The target was a PTS EIIB type-2 domain-containing protein.

Target sequence: MAGIESKDIHKIVIACDAGMGSSVMLASQVRKQLKGEGIEVVHTPVNSIPGDADVVLCHAGLADRARASAPGVVLVPFQVFIGDPAVTRLIDTIKKGGTVDA

Starting binder sequence: SNYGRDFRSNARDAIRFYKRQGLSAKEIFERLKTVLENMFGEEVKEEIEEAEEEVEKKGEEEAEEALYELVDKVANLIAKKEN

Modelled complex:
């Protein structure tokens, strides 16, 4: 699918390398900003993305591994852990009830 | 867990990334301010206000230095809370 409607997003997974505190902080920030939207936000190793993930966030350096691990999932890569526009757009789109594109 | 060290590294990377994208120090500051308010609320209000004055009153190089000083101050606050 080229995208997913916000009403169908129930689980966002931040895919990471094991042991990265940066992904814990990003997951916490996204979870806080989406409070009240009824969306579960977790972080997992990139090799262990849950099958029920609706959207995967990952650093651009992990994108190929994330696609291999979860083929067909809506994947939103980002470049920086602090203030990346892709993450901001994702959050804003969800709050407006729009469609999140890969 | 070394959240202070991770924050410092990530914030410095973000500043460098935004500079390469052509953002001014003021534009970068606004992005940092938003993230810091979301992460820490009022705990970093004084540090944000100090950086804001520098960014508004100084030239680009000094404003950029103020961004890195803000990052350092926040990273130090995080490190103090970890212990």

All structures and binding outcomes described here were computed, and none was measured.

The first step introduced Asn10Tyr and Ala14Val into helix 1 of the starting binder, which served as the working design. Asn10 had hydrogen-bonded to the target's Ser22 and lain against its Phe81 and Ile82, while Ala14 had touched target Val80 and Ile82. With these substitutions, predicted binding suffered. The variant could not be placed reliably on the target, perhaps because one or both larger side chains crowded the interface.

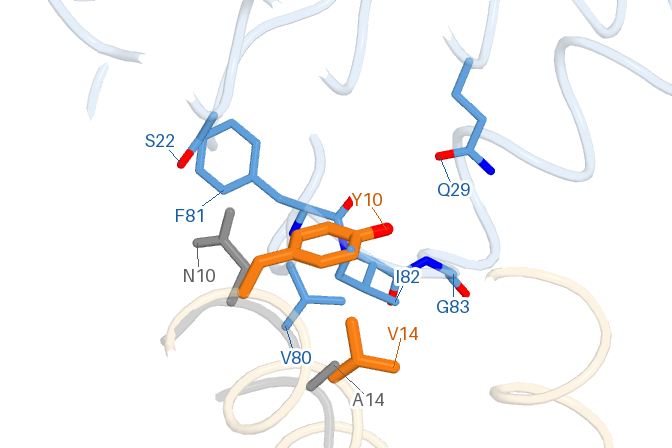
Asn10Tyr and Ala14Val overlaid on the earlier pose, with old side chains in gray, new ones in orange, and target residues including Ser22, Val80, Phe81 and Ile82 in blue. The close-ups each come from a single predicted structure, whose polar contacts are dashed; the description keeps to bonds found in a majority of the models.

Asn10Trp was then tried alone, replacing the same partner of target Ser22. The expected effect on affinity was detrimental, and again no dependable pose emerged. The position probably suited a small polar amide better than a bulky ring.

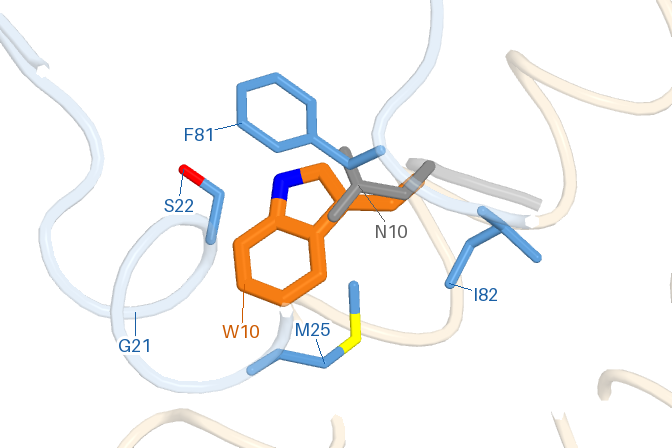
Asn10Trp beside target Ser22, Met25, Phe81 and Ile82.

The next step paired Asn10Trp with Phe17Trp, also in helix 1, where the phenylalanine had rested on target Gln79 and Val80. This binder was predicted to underperform the working design. Its placement was uncertain, and since Asn10Trp had been unfavorable by itself, little could be inferred about Trp17.

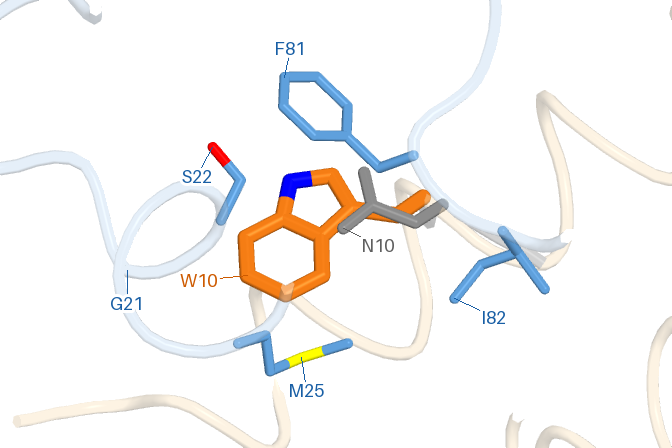
Asn10Trp in the double variant, with target Ser22, Met25, Phe81 and Ile82.

Asp13Phe and Ala14Val altered neighboring residues of helix 1. Asp13 had only grazed target Val80, whereas Ala14 had sat against both Val80 and Ile82. The modelled interaction with the target suffered, and no convincing complex formed. A branched valine may have been too wide for the alanine's space, although the phenylalanine could equally have been responsible.

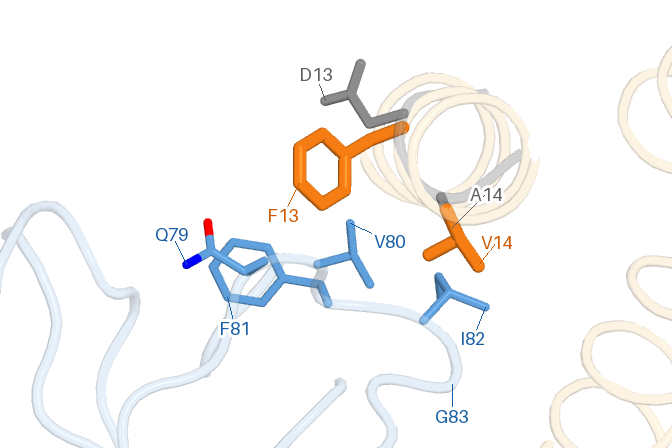
Asp13Phe and Ala14Val overlaid on the earlier pose, near target Gln79, Val80 and Ile82.

Tyr18His changed a helix 1 residue that had leaned on target Val80 and hydrogen-bonded to the backbone of the loop residues Ile82, Gly83 and Asp84. Predicted binding improved greatly, and the variant became the working design. His18 kept the bond to the Ile82 backbone and lay against Gly83. Elsewhere, binder Asp6 gained contact and a hydrogen bond with target Ser22, binder Phe7 and Asn10 drew away from target Ile82, and binder Asn38 lost its bond to target Gln33. The contacts alone did not explain so large a gain, though a ring shorter than tyrosine may have fitted the loop more comfortably.

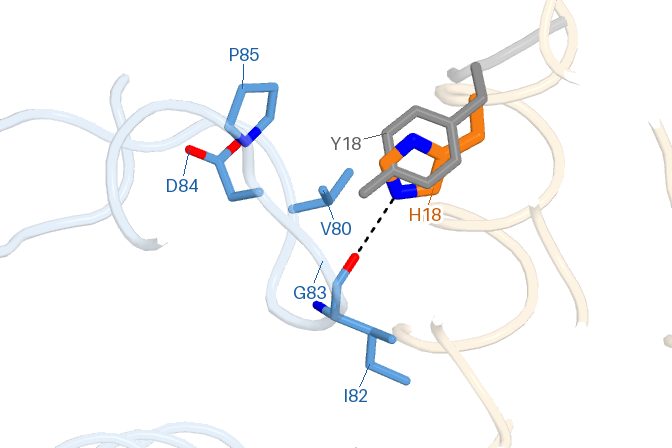
Tyr18His beside the target loop at Val80, Ile82, Gly83 and Asp84.

Phe17Ile and Asn38Val followed. Phe17 had covered target Gln79 and Val80. Asn38, in helix 2, had touched target Gln29 and Lys32, hydrogen-bonding to the former and, through its own backbone, to the latter. Little effect on affinity was expected, and the working design was retained. Ile17 reached only Val80, while Val38 rested on Lys32 and Gln33. Binder Phe7 and Asn10 regained target Ile82 and binder Arg31 met target Pro85, but binder Tyr3 and Asp6 parted from target Gly21 and Ser22, respectively. Gains and losses may have roughly cancelled.

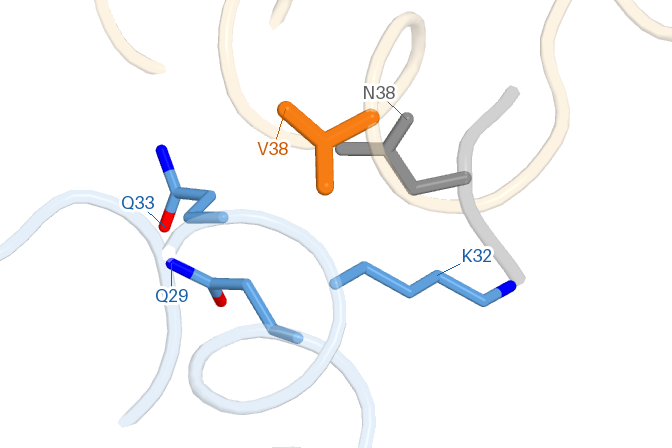
Asn38Val with target Gln29, Lys32 and Gln33.

Ala11Met in helix 1 and Leu32Met in helix 2 both lay near target Ile82, which the alanine had brushed and the leucine had pressed against. The binder was predicted to fall far short of the working design, which stayed unchanged. Met11 reached Ile82, but Met32 made no lasting contact with the target, and binder Asp6 no longer nestled against target Ser22. The long, flexible methionines may have disturbed the fit of the binder's helices around Ile82.

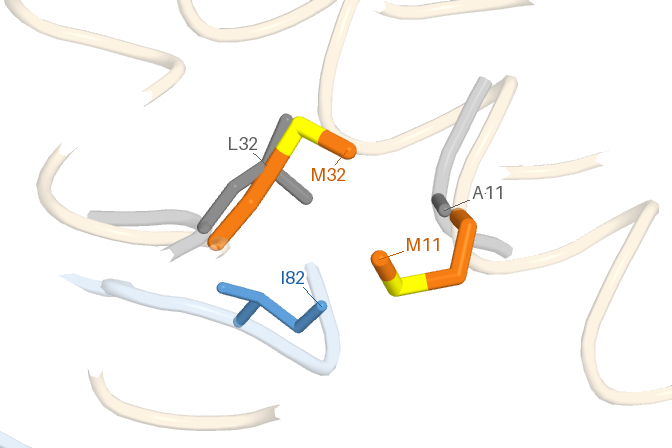
Ala11Met and Leu32Met around target Ile82.

Ala11Leu was next combined with Ala14Val. Ala11 had been at the fringe of target Ile82, and Ala14 against target Val80. The computed interaction suffered severely, and no credible pose was found. Enlarging either alanine had so far always accompanied a decline, suggesting limited room there, although neither had been changed alone.

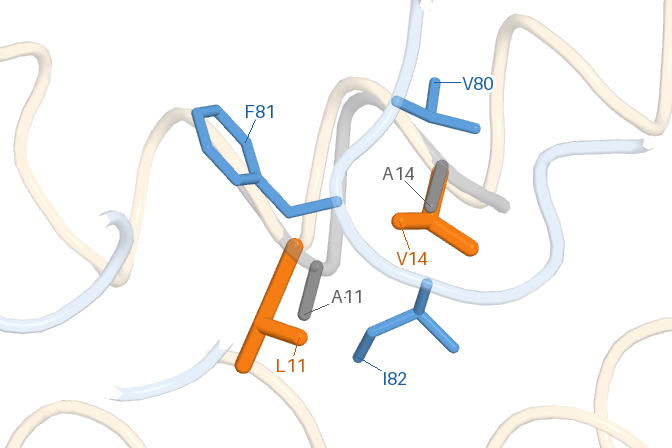
Ala11Leu and Ala14Val near target Val80, Phe81 and Ile82.

Asn38Ala and Met39Leu changed adjacent residues of helix 2. Asn38 had hydrogen-bonded to target Gln29 and Lys32, and Met39 had touched target Met25. With this pair, predicted binding improved markedly, and both substitutions entered the working design. Ala38 touched Gln33, while Leu39 settled against Ser28 and Gln29 and bonded through its backbone to Lys32. Binder Tyr3 gained contact with target Val24 and binder Phe7 with target Ile82, and binder Arg31 bonded to the backbone of target Gly83. Binder Asp6 lost its hold on target Gly21 and Ser22. Alanine and leucine both favor helices, and together they may have seated helix 2 more snugly against the target's helix, but their contributions were not separated.

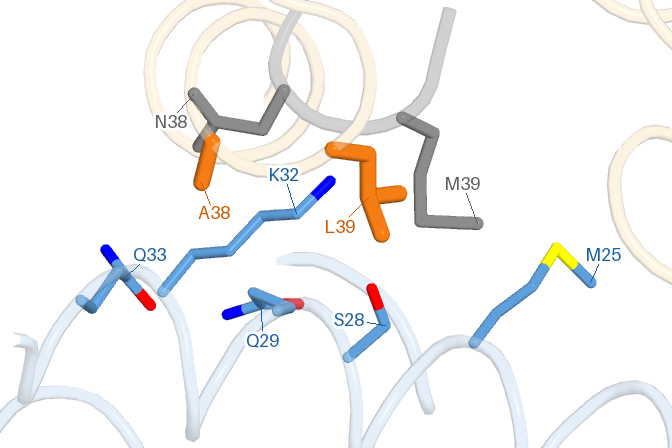
Asn38Ala and Met39Leu facing target Met25, Ser28, Gln29, Lys32 and Gln33.

Asp6Glu in helix 1 was tried with Leu32Lys in helix 2. By then Asp6 only skimmed target Gly21, Ser22 and Met25, and Leu32 only skimmed target Ile82. The expected effect on affinity was strongly detrimental, and the variant found no well-defined position. Lysine may have brought a charge into greasy surroundings that supported the binder's fold, though a role for the glutamate could not be excluded.

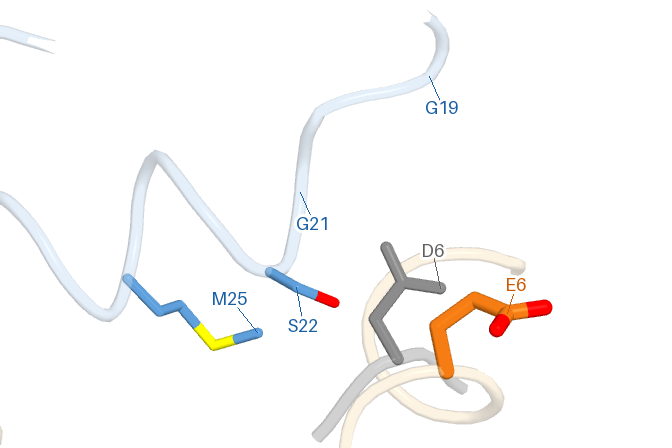
Asp6Glu overlaid on the earlier pose, near target Gly21, Ser22 and Met25.

His18Asn and Val35Lys replaced, respectively, the histidine bonded to the backbone of target Ile82 and a helix 2 valine lying against target Gln29 and Ile82. This binder was predicted to perform far worse than the working design, and its pose could not be established. Burying a charge beside Ile82 would probably have been costly, and the loss of the ring at binder position 18 may also have mattered.

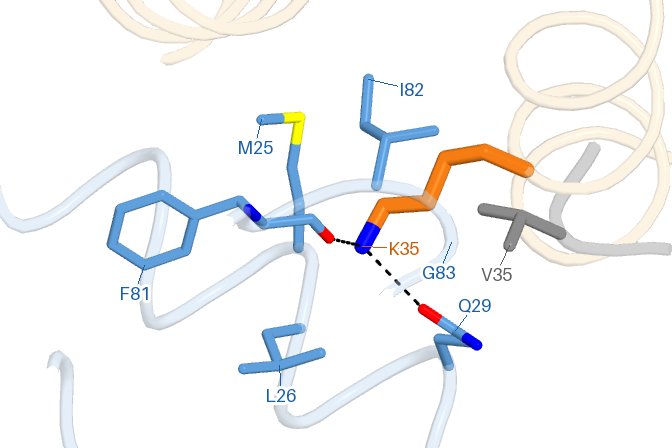
Val35Lys among target Met25, Leu26, Gln29, Phe81 and Ile82.

Phe17Tyr and His18Phe came next, the old phenylalanine having rested on target Gln79 and Val80 and the histidine having bonded to the backbone of target Ile82. The modelled interaction benefited, and this variant became the working design. Tyr17 kept the same partners, while Phe18 gave up the hydrogen bond and spread across Val80, Gly83 and Pro85. Nonpolar contact may have more than repaid the lost bond, consistent with a preference at position 18 for a ring without tyrosine's projecting hydroxyl. The gain could not, however, be assigned to either substitution alone.

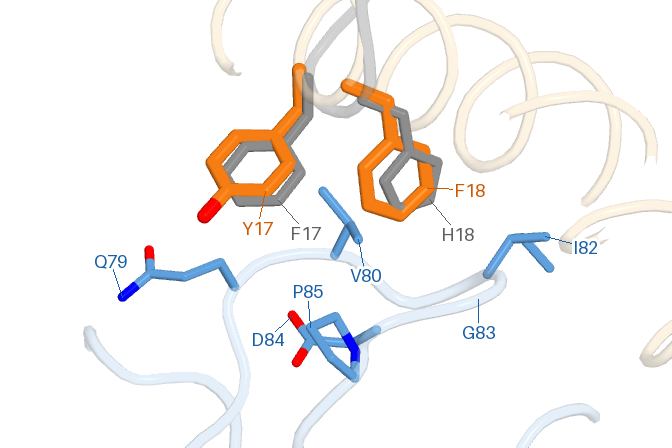
Phe17Tyr and His18Phe along target Gln79, Val80, Ile82, Gly83 and Pro85.

Tyr3Met was paired with Lys81Leu. Tyr3, early in helix 1, had touched target Gly21 and Val24, while binder Lys81, in helix 4, had made no persistent contact with the target. Predicted binding was essentially unaffected, and neither substitution was kept. Met3 shifted to target Met25, apparently trading one modest contact for another, and Leu81 remained out of the interface.

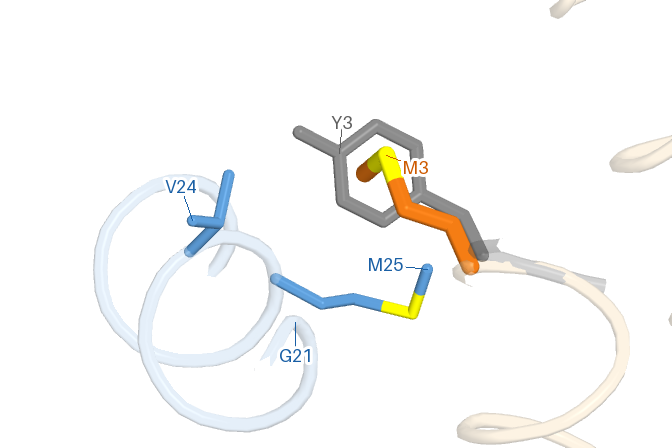
Tyr3Met with target Gly21, Val24 and Met25.

Phe7Tyr and Arg31Leu altered helices 1 and 2. Phe7 had lain against target Met25 and Ile82, and Arg31 had hydrogen-bonded to the backbone of target Gly83. The computed effect on affinity was severely detrimental, with no trustworthy pose. A hydroxyl may have been unwelcome between the nonpolar target residues, and leucine could not supply arginine's side-chain hydrogen bond. Either could have caused the decline.

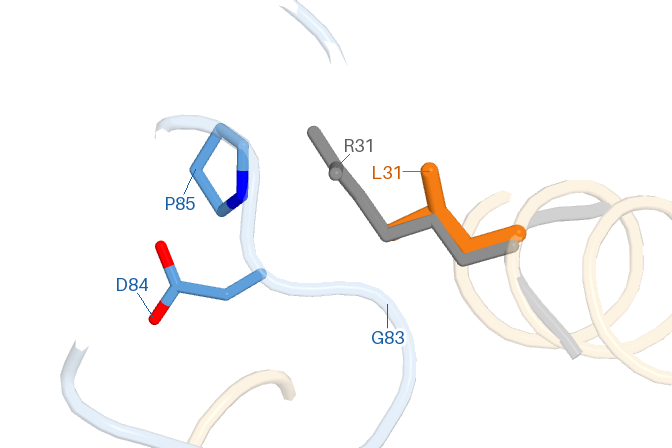
Arg31Leu overlaid on the earlier pose, beside target Gly83, Asp84 and Pro85.

Asp6Val replaced an aspartate that made only glancing contact with target Gly21 and Ser22. The binder was predicted to match the working design, and the substitution was not adopted. Val6 lay against Gly21, Ser22 and Met25, while binder Tyr3 gained contact with target Met25 and binder Asn10 with target Ile82. These additions brought no evident advantage, perhaps because position 6 sat at the rim of the site.

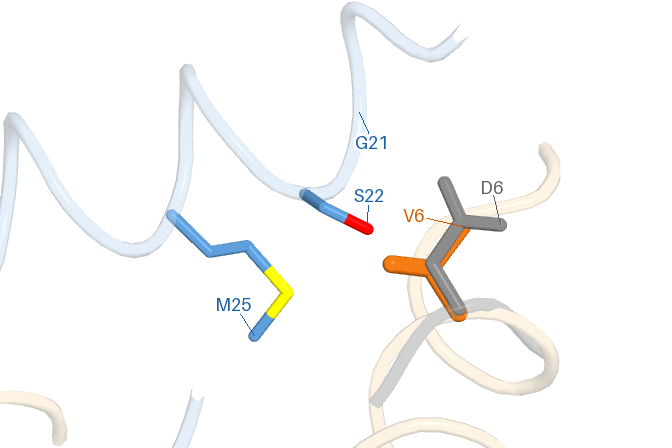
Asp6Val next to target Gly21, Ser22 and Met25.

Tyr3Met was also tried alone, again replacing the ring that had touched target Gly21 and Val24. The modelled interaction was practically unaffected, and Tyr3 was retained. Met3 once more moved to target Met25. The agreement with the earlier pair suggested that this position accepted either side chain and that Lys81Leu had contributed little.

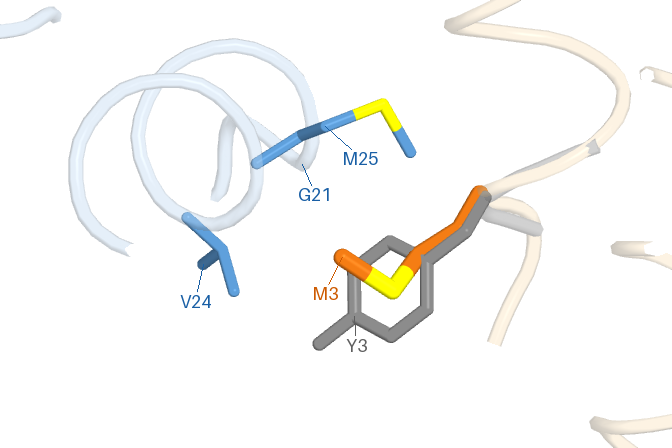
Tyr3Met as a single substitution, with target Gly21, Val24 and Met25.

The best design overall was the one obtained in the twelfth step. It differed from the start by Phe17Tyr, Tyr18Phe, Asn38Ala and Met39Leu, and it was predicted to bind far better, with a confidently modelled interface.

Final binder sequence: SNYGRDFRSNARDAIRYFKRQGLSAKEIFERLKTVLEALFGEEVKEEIEEAEEEVEKKGEEEAEEALYELVDKVANLIAKKEN

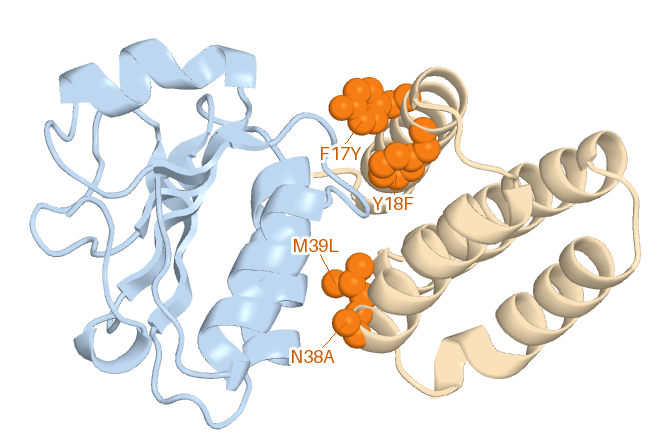
The final complex, with the target in pale blue, the binder in pale orange and the side chains that differ from the start as orange spheres.

Taken together, the predictions favored a binder whose first two helices covered both the target loop from Gln79 to Gly83 and the target helix from Gly21 to Gln33. Nonpolar side chains at binder positions 7, 14 and 35 surrounded target Ile82. At binder position 18, histidine was preferred to tyrosine, and phenylalanine did better still when accompanied by Tyr17. Against the target helix, the favored combination was a small alanine at binder position 38 with a leucine at 39. Side-chain hydrogen bonds came from binder Asn10 to target Ser22 and from binder Arg31 to the backbone of target Gly83, while binder positions 3 and 6 tolerated methionine and valine without benefit.

The predictions argued most directly against a bulky ring at binder position 10. Less certainly, because these changes were only tried in pairs, they also disfavored enlarging binder Ala11 or Ala14, replacing Leu32, placing lysine at position 35, adding a hydroxyl to Phe7, or removing Arg31.